# Side-chain replacements in a nanobody against tRNA-specific adenosine deaminase

The target was the tRNA-specific adenosine deaminase from Verrucomicrobiota: MQTTRKPAPECPFEKRFPSQLLRDDTFFMTLAYNQAIDAWRRGEVPVGAVIEREGEIVALAHNTVENSRDPTAHAELLAITQAARALGDWRLEGCTLYVTKEPCPMCSGAVLMSRLKRVCYAVRDPKMGCLGGASDLNAIPTINHHLEISAGEIMEEDCRVLLQTFFRLKR

The starting nanobody, numbered sequentially rather than by an antibody scheme, was: EVQLVESGGGLVQAGESLRLSCAASGSTYRITNEGWYRQPPGKQREGVAAIVVNGLLLYAESVKGRFAISKANAKNTVYLQMNSLRPEDTAVYYCKVYVRRNTYWGQGTQVTVSS

Every structure and ranking described here was computed, and none was measured.

1. The starting nanobody served as the first template, the best design so far, and received V53P in CDR2. V53 had rested against V58, A59 and L60 on a target strand. The mutant ranked far lower, and no reliable binding mode emerged. Proline restricts the backbone and lacks an amide hydrogen, so it may have distorted the loop while removing valine's branched nonpolar surface.

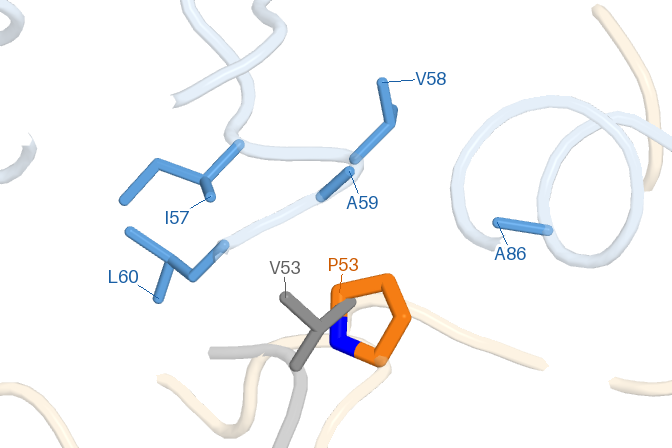
The nanobody's V53P is shown near target I57, V58, A59, L60 and A86, with the old side chain gray, the new one orange and target residues blue. Each close-up shows one of several predicted models, with close polar atoms joined by dashes; the description keeps to bonds found in a majority of the models.

2. R100E and T103R were made together in CDR3, where R100 had lain against target G88 and T103 had only grazed target E56. The calculation strongly disfavored the pair and could not settle on a pose. A charge reversal near the acidic target residue D89 may have been costly, but neither replacement was tested alone.

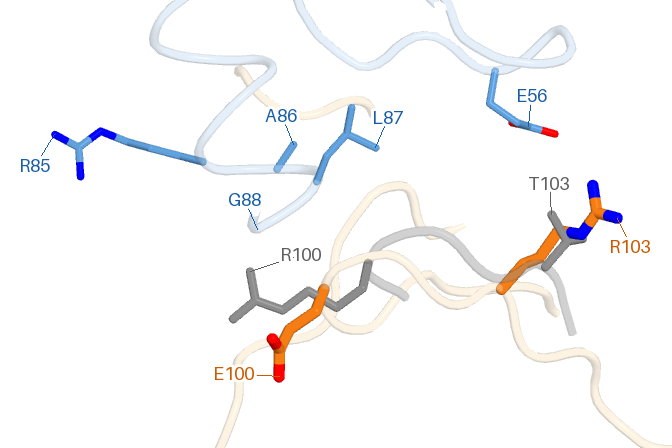
R100E and T103R are drawn with target E56, R85, A86, L87 and G88.

3. K96H replaced a CDR3 lysine that had formed a salt bridge with target E56. This was predicted to stabilize the complex, and the mutant became the template. H96 hydrogen-bonded to the same glutamate, while the nanobody's T32 gained contact with target A86. A full positive charge was apparently unnecessary here, and the shorter, less flexible histidine may have let the surfaces fit more closely.

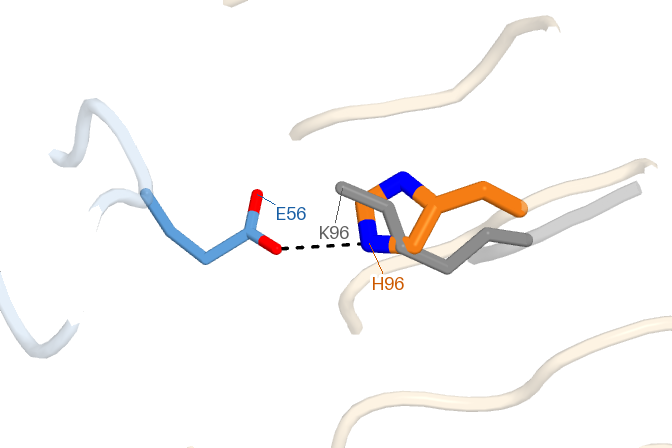
K96H is shown beside target E56.

4. Y98H altered a CDR3 tyrosine that had hydrogen-bonded to target R53 and lain against target E56 and L87. The mutant ranked far below the template and had no dependable pose. Histidine is aromatic and can form hydrogen bonds, but its smaller ring probably could not match tyrosine's reach or packing surface.

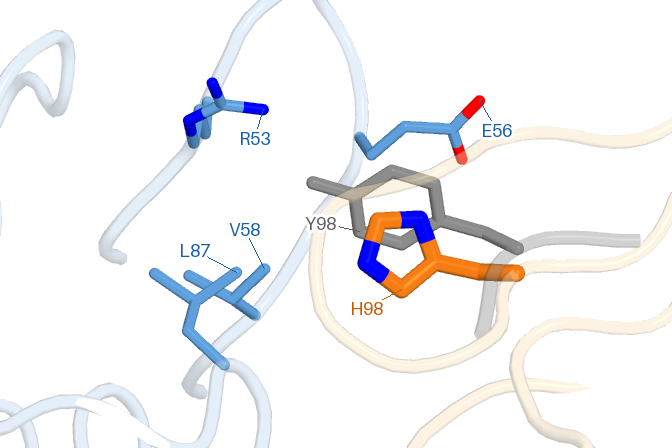
Y98H is shown in the template's pose with target R53, E56, V58 and L87.

5. Y98P put proline in place of the same tyrosine, the partner of target R53, E56 and L87. It was predicted to destabilize the complex greatly, leaving the nanobody's placement uncertain. Proline offers neither an aromatic face nor a hydroxyl, and it may also have strained the CDR3 backbone.

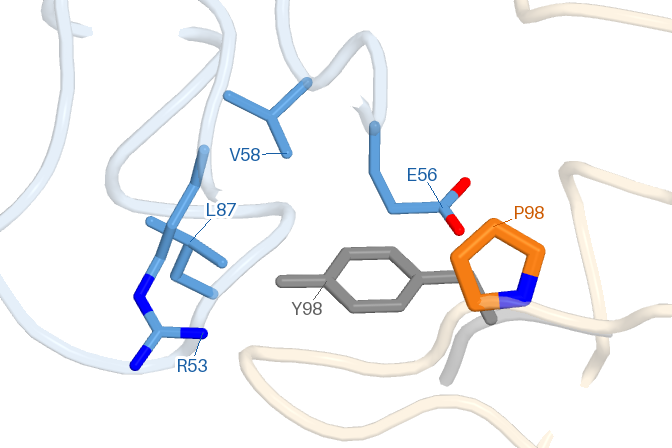
Y98P is shown in the template's pose with target R53, E56, V58 and L87.

6. In CDR1, N33L replaced an asparagine that had hydrogen-bonded to the backbone of target I57. The calculation heavily disfavored this mutant and found no convincing arrangement for it. Leucine is close to asparagine in size but nonpolar, so it would probably have left a backbone group of the target strand without a partner.

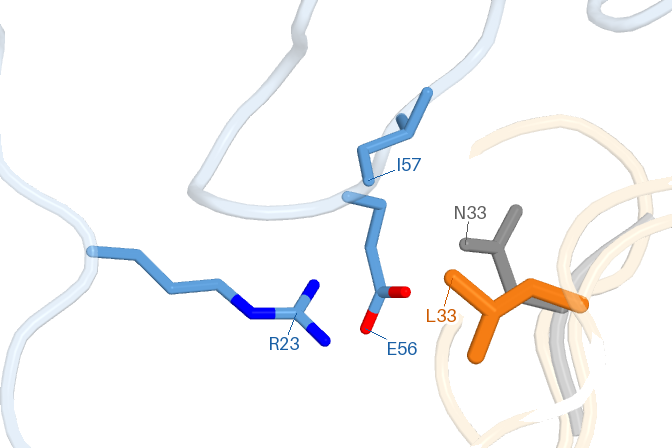
N33L is shown in the template's pose with target R23, E56 and I57.

7. N33I exchanged that asparagine, with its bond to the target's I57 backbone, for a β-branched residue. This mutant also ranked far lower, with no trustworthy pose. The shared result for two differently shaped hydrocarbons suggested that the missing polar group mattered more than the branching.

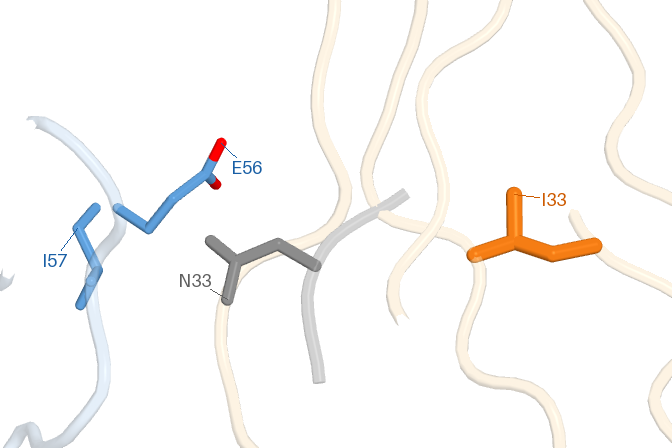
N33I is shown in the template's pose with target E56 and I57.

8. Y98N placed a small amide where tyrosine had bonded to target R53 and covered target E56 and L87. A large destabilization of the complex was predicted, and the binding mode was unresolved. Taken with histidine and proline, this implied that neither polarity nor a ring was enough, and that the site needed something like tyrosine's length and breadth.

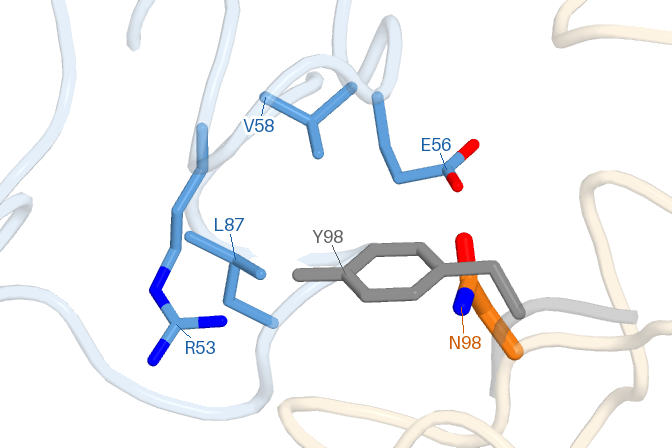
Y98N is drawn with target R53, E56, V58 and L87.

9. V53A and L56K were combined in CDR2. In the template, V53 had touched target I57, V58, A59 and L60, and L56 had leaned on target L60. The double mutant ranked much lower and could not be placed reliably. Shrinking one nonpolar side chain and charging the other plausibly weakened the same hydrophobic patch, although their separate effects were unknown.

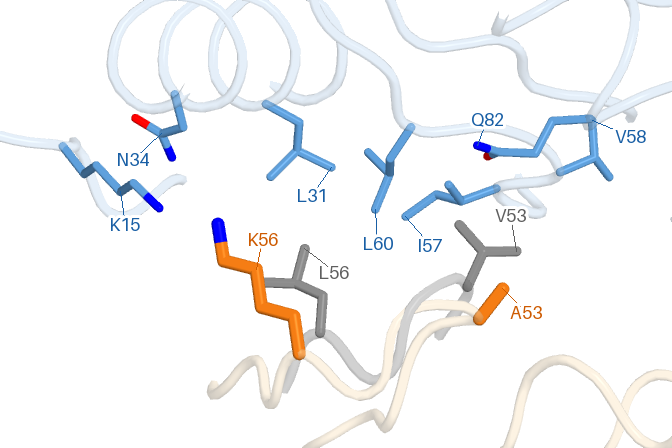
V53A and L56K are shown in the template's pose with target K15, L31, N34, I57, V58, L60 and Q82.

10. T32D in CDR1 accompanied R100H in CDR3. The original residues had contacted target A86 and G88, respectively, at a helix end and the loop beyond it. The pair was strongly disfavored by the calculation, and no credible pose resulted. Aspartate would be a poor neighbor for alanine's methyl group, and histidine lacks arginine's reach. Both mutants that lost R100 had fared badly, but each carried a second replacement that could have been responsible.

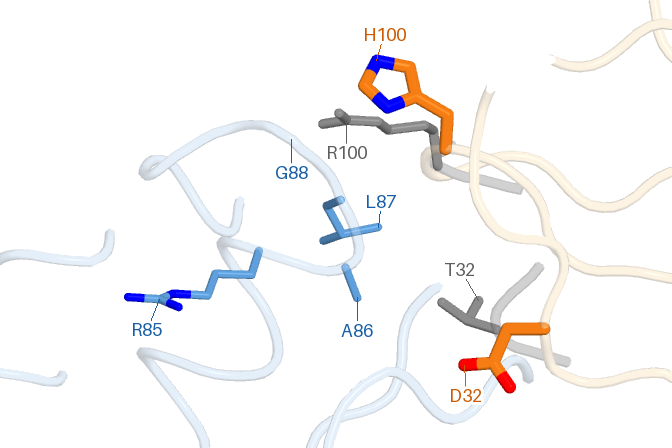
T32D and R100H are shown in the template's pose with target R85, A86, L87 and G88.

11. V52M lengthened a CDR2 side chain that had sat against target I57. The replacement was predicted to destabilize the complex markedly, and the model gave no firm pose. Since methionine is also hydrophobic, the likely problem was shape: the space beside I57 seemed to suit a short, branched residue better than a long, flexible one.

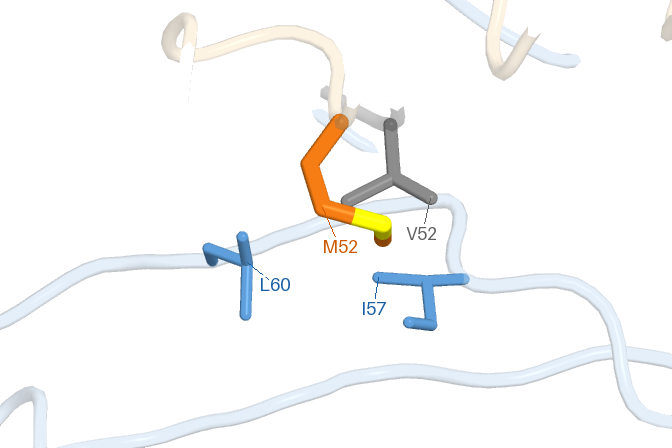
V52M is shown in the template's pose with target I57 and L60.

12. N33D converted the amide that had bonded to the backbone of target I57 into a carboxylate. The mutant ranked lower than the template. The nanobody adopted a different pose, in which D33 formed a salt bridge with target R23. Aspartate retains asparagine's shape but, like leucine and isoleucine, cannot donate a side-chain hydrogen bond. All three results therefore pointed to a need for a donor, which the new ion pair did not make up for.

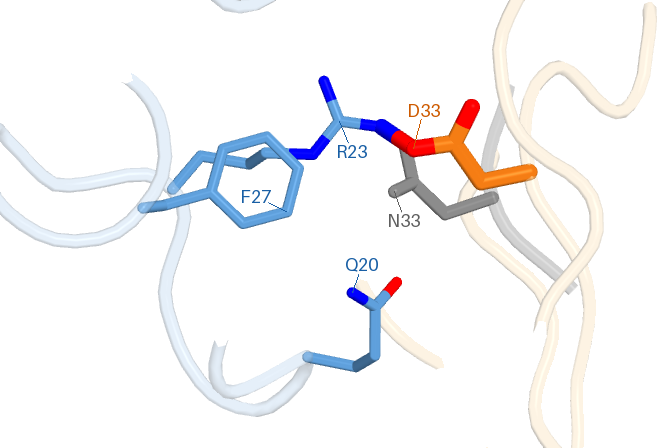
N33D is drawn with target Q20, R23 and F27, with the template overlaid on the mutant.

13. V53S and L58H introduced polar groups into CDR2. V53 had contacted the target strand from I57 to L60, whereas L58 had only brushed target Q20, R23, F27, L31 and I57. The calculation placed this mutant far below the template and left its pose in doubt. Every mutant lacking V53 had now ranked much lower, consistent with a need for its nonpolar bulk, though L58H could also have contributed here.

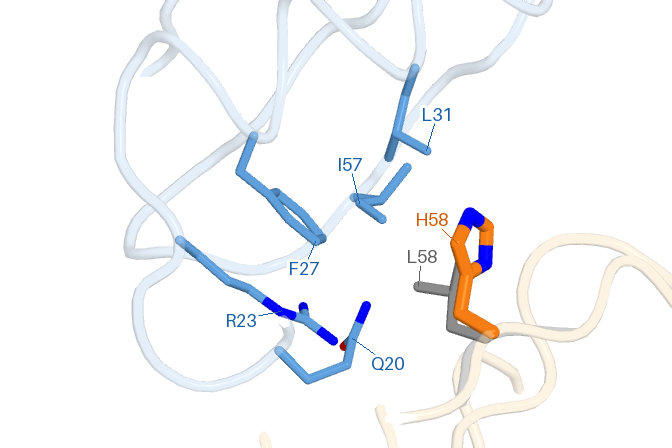
The nanobody's L58H is shown in the template's pose with target Q20, R23, F27, L31 and I57.

14. G55D added a side chain at a CDR2 position that had made no persistent contact with the target. It was predicted to stabilize the complex greatly, and this mutant became the template. D55 made no persistent contact either, but other nanobody residues gained partners. L58 settled against target F27, Y59 formed a backbone-to-backbone hydrogen bond with target Q20, and A60 shifted from target Q20 to L21. Direct contacts did not explain the gain; aspartate may have steadied the CDR2 turn in a shape that presented these residues better.

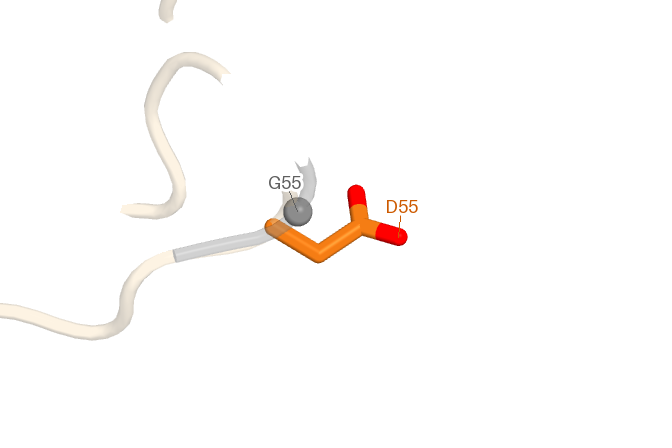
G55D is shown with no target residue near enough to be drawn.

15. Y29S in CDR1 was paired with N54Q in CDR2. Y29 had lacked any lasting target contact, while N54 had hydrogen-bonded to the backbone of target L60. The mutant ranked higher, and both replacements were kept. S29 likewise had no lasting contact, and Q54 preserved the bond to L60. Elsewhere, the nanobody's R30 bonded to the backbone of target R85, and N33 gained a hydrogen bond to target R23 and packing against target I57. The nanobody's Y98 lost its contact with target L87, as did R100 with target G88. The nanobody may have reseated in favor of CDR1, but neither replacement could be credited alone.

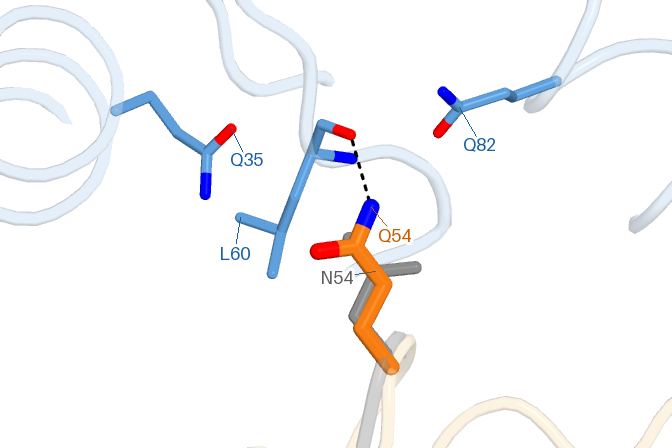
N54Q is drawn with target Q35, L60 and Q82.

The best design overall carried Y29S, N54Q, G55D and K96H. It ranked far above the starting nanobody, with a confidently predicted interface, and its sequence was: EVQLVESGGGLVQAGESLRLSCAASGSTSRITNEGWYRQPPGKQREGVAAIVVQDLLLYAESVKGRFAISKANAKNTVYLQMNSLRPEDTAVYYCHVYVRRNTYWGQGTQVTVSS

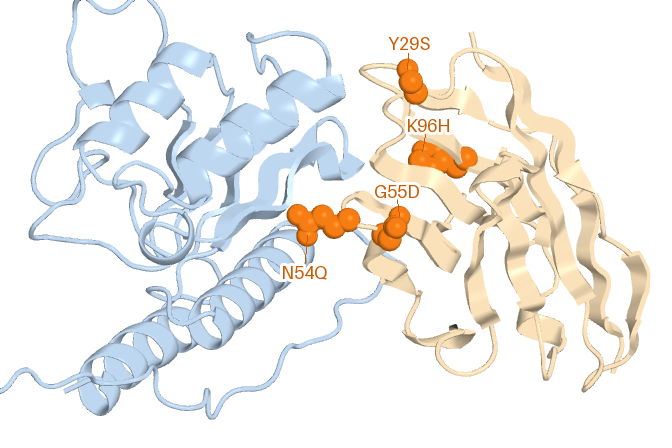
The final complex is shown with the target pale blue, the nanobody pale orange and the side chains that differ from the start as orange spheres.

The predictions favored a binder built around the target strand from E56 to L60. Its hydrophobic side chains were best met by the nanobody's compact V52 and V53, assisted by L56, and its backbone by amides at nanobody positions 33 and 54. Target R53 and E56 were best matched by tyrosine at nanobody position 98, with histidine preferred to lysine at 96. At the margins, the nanobody's L58 covered target F27, its Y59 and framework residues engaged the target loop from F17 to L21, and its R30 and R101 reached target R85 and L87, respectively. Aspartate was favored at nanobody position 55, despite its lack of steady contact. The calculation disfavored smaller residues at 98, nonpolar or acidic ones at 33, methionine at 52 and proline at 53. With less certainty, because the replacements came in pairs, it also argued against shrinking V53, making the CDR2 hydrophobic patch polar, or replacing R100.